# Antibody recognition of a bacterial response regulator

A protein surface that mixes carboxylates with exposed hydrocarbon poses a double problem: a binder must cover the nonpolar groups without stripping water from charges it cannot pair. The site considered here, on a response regulator from Alphaproteobacteria, spread such a mixture over helices, strands and loops, and the binder was an antibody Fv. All structures and binding outcomes below were computed, and none was measured in an assay.

Target sequence: MARELEIAVIDDDESFRVALVESLQSLGYQAVGFSSAEEYIESPQSRLFDCLVSDIHMPGVTGWDLITHMAGEGEGVPIILITGRSDRSFEAKANAAGAVSLLRKPFEINELVRHIETAVQE

Starting Fv: VH: QVQLVQSGAEVKKPGASVKVSCKASGYTATRLIIHWVRQAPGQGLEWMGYIIAIFGFTKYAQNFQDRVTMTRDTSISTAYMELSRLRSDDTAVYYCARLVVERKFPLTFYWGQGTTVTVSS VL: DIVMSQSPSSLSASVGDRVTITCKSSQSLRYGVRNLEFLAWYQQKPGKSPKLLIYWGSRLQSGVPDRFSGSGSGTDFTLTISSLQPEDFATYYCQQIRRGWTFGQGTKLEIK

A model of the two together, with the target as the first chain:
Amino acid sequence: MARELEIAVIDDDESFRVALVESLQSLGYQAVGFSSAEEYIESPQSRLFDCLVSDIHMPGVTGWDLITHMAGEGEGVPIILITGRSDRSFEAKANAAGAVSLLRKPFEINELVRHIETAVQE
Amino acid sequence: QVQLVQSGAEVKKPGASVKVSCKASGYTATRLIIHWVRQAPGQGLEWMGYIIAIFGFTKYAQNFQDRVTMTRDTSISTAYMELSRLRSDDTAVYYCARLVVERKFPLTFYWGQGTTVTVSS
Amino acid sequence: DIVMSQSPSSLSASVGDRVTITCKSSQSLRYGVRNLEFLAWYQQKPGKSPKLLIYWGSRLQSGVPDRFSGSGSGTDFTLTISSLQPEDFATYYCQQIRRGWTFGQGTKLEIK
Repeated sequence: MARELEIAVIDDDESFRVALVESLQSLGYQAVGFSSAEEYIESPQSRLFDCLVSDIHMPGVTGWDLITHMAGEGEGVPIILITGRSDRSFEAKANAAGAVSLLRKPFEINELVRHIETAVQE
Repeated sequence: QVQLVQSGAEVKKPGASVKVSCKASGYTATRLIIHWVRQAPGQGLEWMGYIIAIFGFTKYAQNFQDRVTMTRDTSISTAYMELSRLRSDDTAVYYCARLVVERKFPLTFYWGQGTTVTVSS
Repeated sequence: DIVMSQSPSSLSASVGDRVTITCKSSQSLRYGVRNLEFLAWYQQKPGKSPKLLIYWGSRLQSGVPDRFSGSGSGTDFTLTISSLQPEDFATYYCQQIRRGWTFGQGTKLEIK
């Protein structure tokens, strides 16, 4: 059985966010969607997650802003960034910002799962 | 420990604006989210909105959307709430408040001491 | 927006009585991971800031007497005071914290 990991999915694209949350839930994860980084940050449950999966390109607070904020908080929660863009600099930038990994849309759910499982073991 | 210290009481005329400050002392506040709540005499608590200080992001309650502005100065850990086009029914005590979620479970709510705003001609 | 309906609006009781205050939300407050209830209860005395009594629907805040308890889930919540004391005469509010904040209208608890 999949582990009872608690996963936050942060993406302003409702169709993608809902599909991803449902896919993770079908695999046994406790996944919750947030439509913005601001919604995640304000939520009383924000400190309860084992891993964050966040889109980079969101209105207002971006995935870049979010990971910087979490580092400033001294949070050890792993963050996986996702993007629909193919800018070659993003992998280096994600690594320098402290993201566990960067995934490009579209990706297969099993690829994300491997990244989640690796991130939470460390 | 975080304390929220608000500016002093204000008396204003209808049509004016008021700006209330809320200083978060005691900690460096990288995740400072300040909510504003008011209470008119003899009435209940009414949420006005919040600001996420580090980003300046605001969300306002619908009733206040066109008259309230929330700002901050992160260098002095201070949030501000400005209410414009004041009316007599804006007479209230205005509170700033913060919810802190401790790792794993406990919630702690911090409330400022309140700022009395009186709107009269 | 999540609307909170609190009842009764006022209540007269004597010291030693058991009192019950109810709160109903327009949407479920059971949200997210761990099935937490995004509901708090406050006590407020005249001229004072609100004081937290109960959080996560049923958890007693440190320093609050155990005669206070919270119960319920989803959309229906209850604050109970098992044996009313003189210092308990105050106004009580429920508060949702799932999406911004919304307060119930309050219940004024008066001495009979």

Numbering is sequential along each chain and follows no antibody scheme. Binder residues are marked heavy or light, and unmarked residues belong to the target. Each variant was compared with the template, the best design up to that point.

## 1. Heavy I54K

Heavy I54K, in CDR-H2, was predicted to boost binding and entered the template. The isoleucine had only grazed His69, and the lysine brushed Thr68 and His69. Lysine may have suited the generally acidic surface, but these faint contacts did not explain the gain.

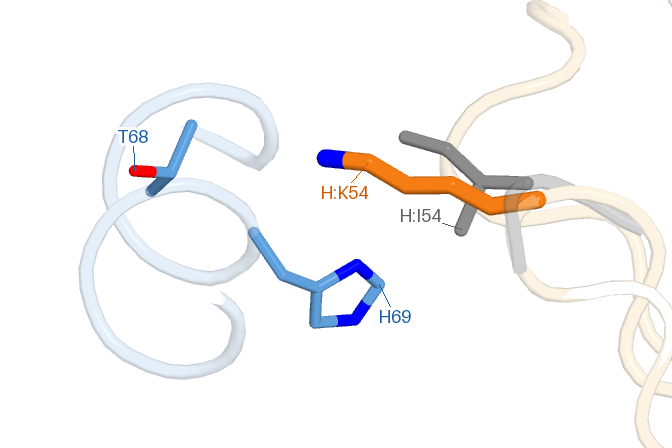
Heavy I54K beside Thr68 and His69, with the old side chain gray, the new one orange and target residues blue. Throughout, dashed lines are the polar contacts of just the one model drawn; the text counts only contacts that most of the models share.

## 2. Heavy F57P and L99P

Together, heavy F57P in CDR-H2 and heavy L99P in CDR-H3 were expected to reduce affinity sharply, and both were discarded. The phenylalanine had rested against Glu38 and the leucine against Pro44, whereas the variant could not be placed reliably on the target. Proline restricts the backbone and may have distorted either loop.

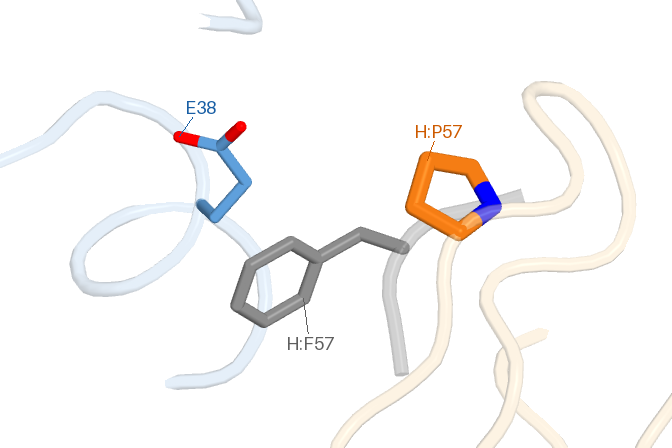
Heavy F57P near Glu38, with the variant superimposed on the template's pose.

## 3. Light F38T

Predicted binding was essentially unchanged by light F38T in CDR-L1, so phenylalanine stayed. Its ring had covered Pro44 and Gln45, which threonine scarcely reached, and heavy Arg103 lost its salt bridge to Glu75. New contacts may have compensated: light Tyr31 and light Trp56 with Gln45, and light Arg34 with Leu48.

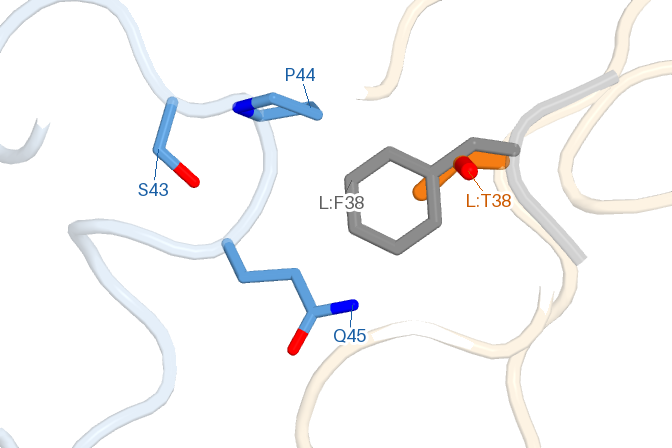
Light F38T beside Ser43, Pro44 and Gln45.

## 4. Heavy Y50W

The CDR-H2 mutation heavy Y50W was predicted to diminish binding and was dropped. Either ring lay against Glu42. Although packing grew elsewhere, heavy Thr30 lost its hydrogen bond to Glu73 and heavy Arg103 its salt bridge to Glu75, suggesting that the bulkier indole shifted the fit.

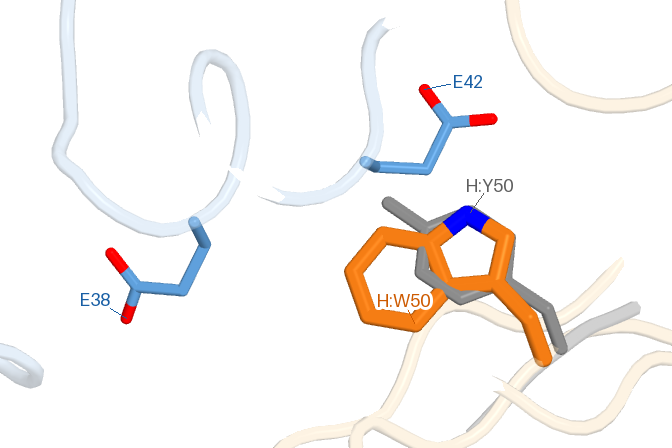
Heavy Y50W with Glu38 and Glu42.

## 5. Heavy Y50H and I52V

Pairing heavy Y50H with heavy I52V in CDR-H2 was expected to reduce affinity, and the template stood. Histidine kept the contact with Glu42 and added a hydrogen bond to it. Valine, however, only skimmed Ile41 and Glu42, where isoleucine had fitted against Glu38 and Ile41. Lost packing may have outweighed the new bond, though neither mutation was tested alone.

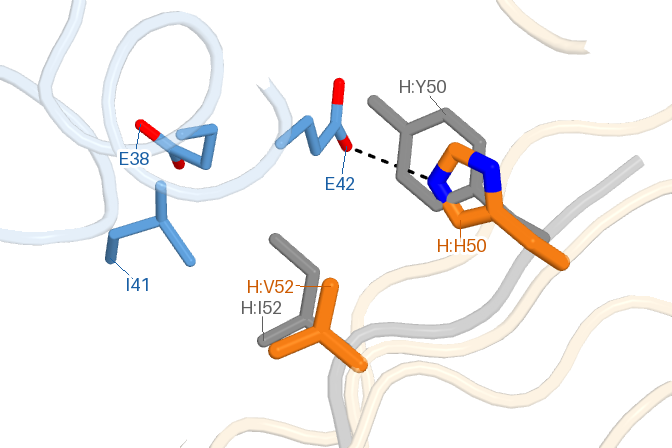
Heavy Y50H and I52V near Glu38, Ile41 and Glu42.

## 6. Light G32T

Light G32T, in CDR-L1, left expected affinity about level and was not retained. Glycine had lightly touched Val32 and Gln45, while threonine made no lasting contact. Neighbouring light Tyr31 traded its contacts with Val32 and the Gly33 backbone for a hydrogen bond to Glu6, apparently an even exchange.

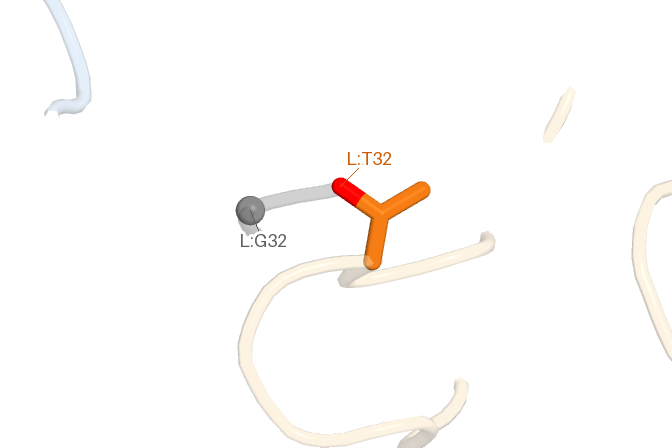
Light G32T, with the template superimposed on the new pose and no target residue near enough to draw.

## 7. Heavy F55L and V101T

Heavy F55L in CDR-H2, combined with heavy V101T in CDR-H3, was expected to enhance affinity, and both were carried forward. Leucine kept the ring's contacts with Val61, Asp65 and His69, exchanging Ile41 for Thr68. Threonine, similar in shape to valine but bearing a hydroxyl, stayed against Pro44 and added a hydrogen bond to its backbone.

Heavy Lys54 also formed hydrogen bonds to the backbone of Thr68 and Ala71. These polar gains plausibly outweighed some lost packing on Glu38 and Glu42, but the credit could not be divided between the mutations.

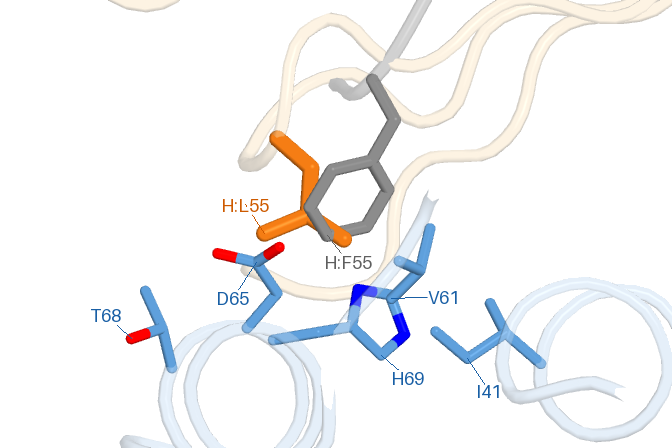
Heavy F55L among Ile41, Val61, Asp65, Thr68 and His69.

## 8. Heavy R31F

Predicted binding diminished with heavy R31F in CDR-H1, and arginine was kept. Despite lying near the like-charged Arg47, it had pressed against His69 and formed a salt bridge with Glu73. Phenylalanine met His69 and Met70 but could not pair with a charge, and heavy Lys54 lost its bonds to the target backbone. These polar losses probably accounted for the decline.

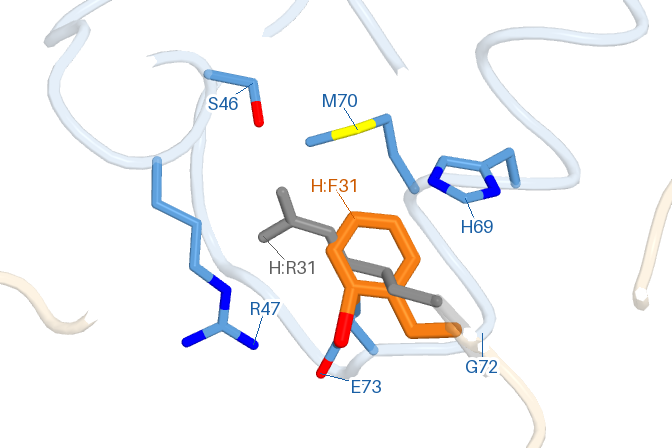
Heavy R31F with Arg47, His69, Met70 and Glu73.

## 9. Heavy T30R

Heavy T30R, also in CDR-H1, made little difference to expected affinity and was set aside. Threonine's hydrogen bond to the Ala71 backbone gave way to packing and a salt bridge with Glu73. Because heavy Arg31 lost its own bridge to that carboxylate, the ion pair seemed merely to have changed hands.

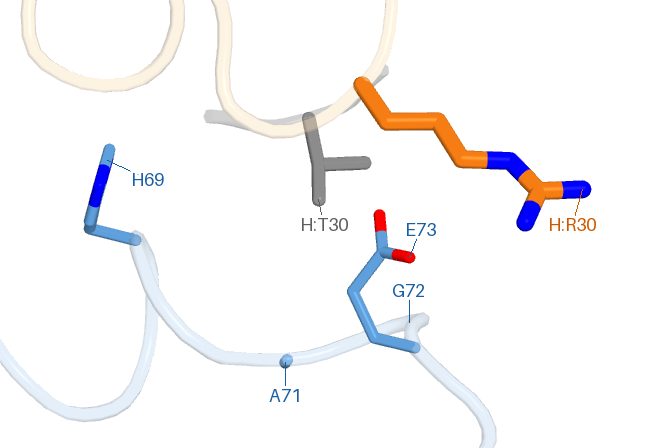
Heavy T30R near His69, Ala71, Gly72 and Glu73.

## 10. Light G100L

In CDR-L3, light G100L was predicted to boost binding, and this variant became the template. Glycine and leucine alike made only glancing contact with Glu42, so the contacts offered no explanation. Replacing a flexible glycine might have steadied the loop.

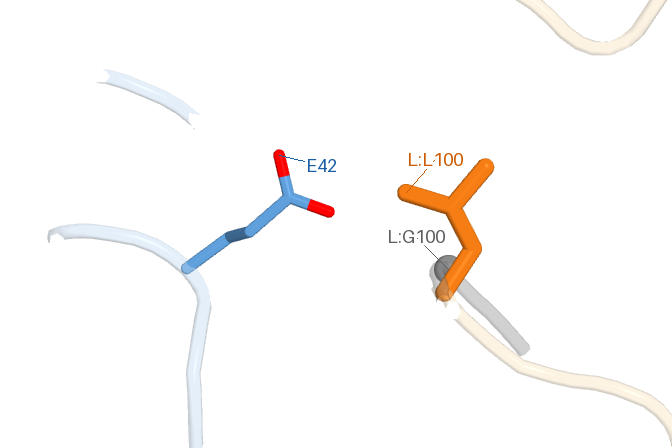
Light G100L beside Glu42.

## 11. Light G32S

Light G32S was expected to enhance affinity and was adopted. Like threonine before it, serine gave up glycine's faint contacts with Val32 and Gln45 and found no stable partner on the target. Elsewhere, however, light Arg99 gained a salt bridge with Glu42, light Trp56 settled against Gln45, and heavy Thr101 made a backbone hydrogen bond to Arg47. The benefit appeared indirect, perhaps an adjustment of CDR-L1 that the branched threonine did not favor.

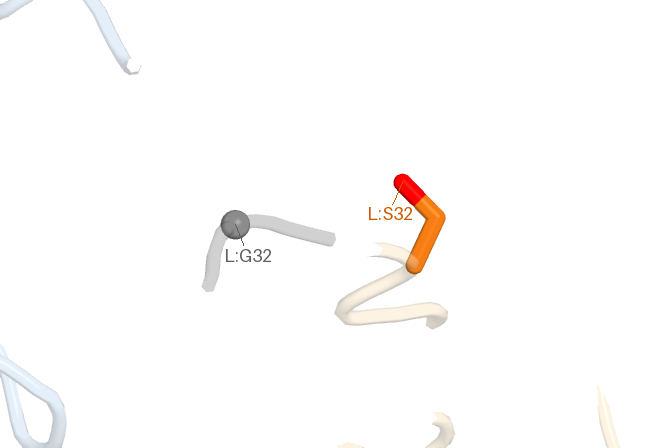
Light G32S, with the template overlaid on the new pose and no target residue within drawing distance.

## 12. Heavy F57V

The mutation heavy F57V was predicted to diminish binding and went no further. In CDR-H2, phenylalanine had spanned Glu38, Gly60 and Val61, of which valine reached only Val61. The bond from heavy Thr101 to Arg47 also disappeared. This patch seemed to need the breadth of the ring.

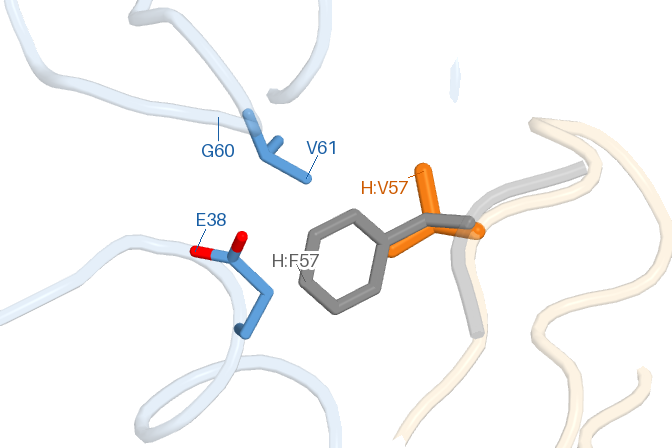
Heavy F57V with Glu38, Gly60 and Val61.

## 13. Light W56L

Expected affinity was reduced by light W56L in CDR-L2, so tryptophan remained. The indole had lain over Pro44 and Gln45, whereas leucine kept no regular contact with the target. Aromatic faces pair well with proline rings, and a new contact between light Tyr31 and Leu48 apparently did not make up the loss.

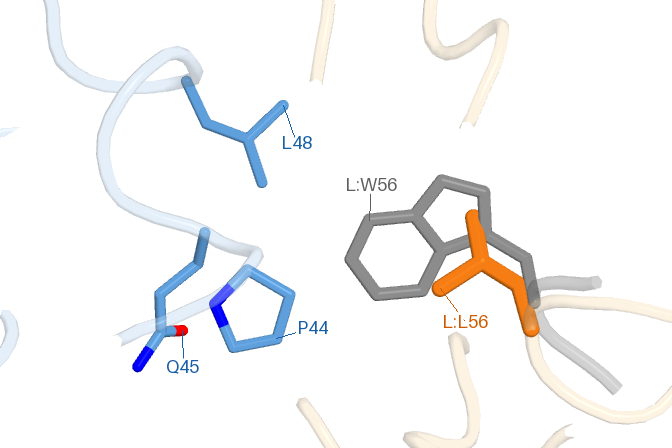
Light W56L near Pro44, Gln45 and Leu48.

## 14. Heavy F105Y

Heavy F105Y, in CDR-H3, was predicted to leave binding much as it was, and the template was unchanged. Both rings leaned on Leu48, and the added hydroxyl found no target partner, consistent with the ring supplying the interaction.

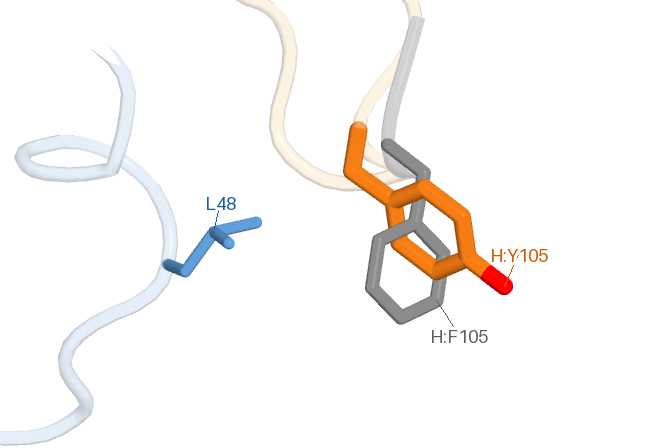
Heavy F105Y beside Leu48.

## 15. Heavy L32R

Heavy L32R, in CDR-H1, was expected to reduce affinity and was rejected. Leucine had just reached His69, and arginine held no persistent contact. Heavy Ile33 gained packing on Glu42, but heavy Ile52 parted from His69, and hydrogen bonds were lost from heavy Arg31 to Met70 and from heavy Thr101 to Arg47. The leucine may have supported the surrounding loops in a way that a charged side chain could not.

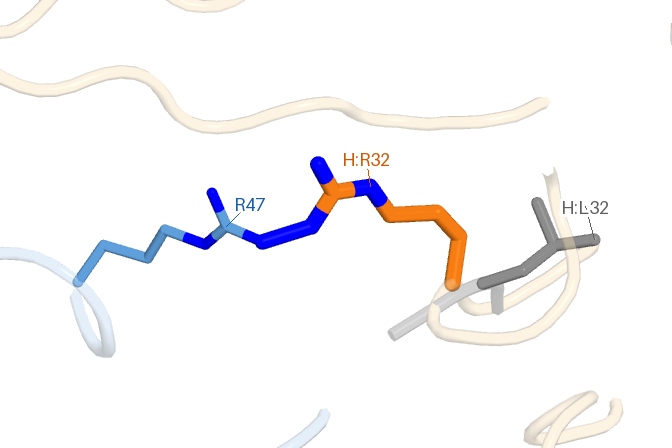
Heavy L32R near Arg47.

## The resulting design

The best design was variant 11, carrying heavy I54K, F55L and V101T with light G32S and G100L. Together these mutations were predicted to boost binding greatly over the starting Fv, and the interface was modelled with confidence.

Final Fv: VH: QVQLVQSGAEVKKPGASVKVSCKASGYTATRLIIHWVRQAPGQGLEWMGYIIAKLGFTKYAQNFQDRVTMTRDTSISTAYMELSRLRSDDTAVYYCARLVTERKFPLTFYWGQGTTVTVSS VL: DIVMSQSPSSLSASVGDRVTITCKSSQSLRYSVRNLEFLAWYQQKPGKSPKLLIYWGSRLQSGVPDRFSGSGSGTDFTLTISSLQPEDFATYYCQQIRRLWTFGQGTKLEIK

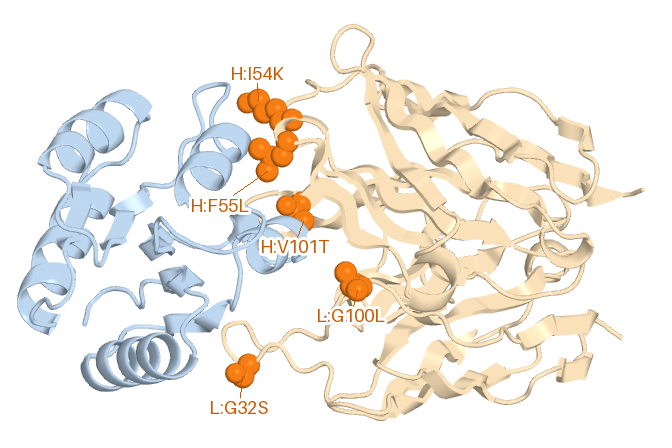
The final complex, with the target pale blue, the binder pale orange and side chains that differ from the start as orange spheres.

## What the target asked of a binder

The predictions favored aromatic and aliphatic cover around Pro44 and Gln45. Light Trp56 lay there alongside light Phe38, light Ile97, heavy Leu99 and heavy Leu107, although light position 38 tolerated threonine. Across Glu38, Ile41, Val61 and His69, they favored a broad ring at heavy 57, accompanied by aliphatic side chains at heavy 52 and 55.

Polar partners completed the preferred interface. Heavy Tyr50, heavy Lys59 and light Arg99 engaged Glu42, and light Arg34 paired with Glu6. Heavy Arg31 and heavy Lys54 bonded to the target backbone between Thr68 and Ala71, and heavy Thr101 bonded to Arg47. Serine at light 32 and leucine at light 100 were favored over glycine despite little direct contact.

The predictions argued against shrinking heavy Phe57 or light Trp56, enlarging heavy Tyr50, making heavy Arg31 nonpolar, or placing prolines at heavy 57 and 99 together. Nor did the acidic surface reward every positive charge: an arginine that took over its neighbour's salt bridge brought no predicted gain, and one that replaced heavy Leu32 brought a predicted loss.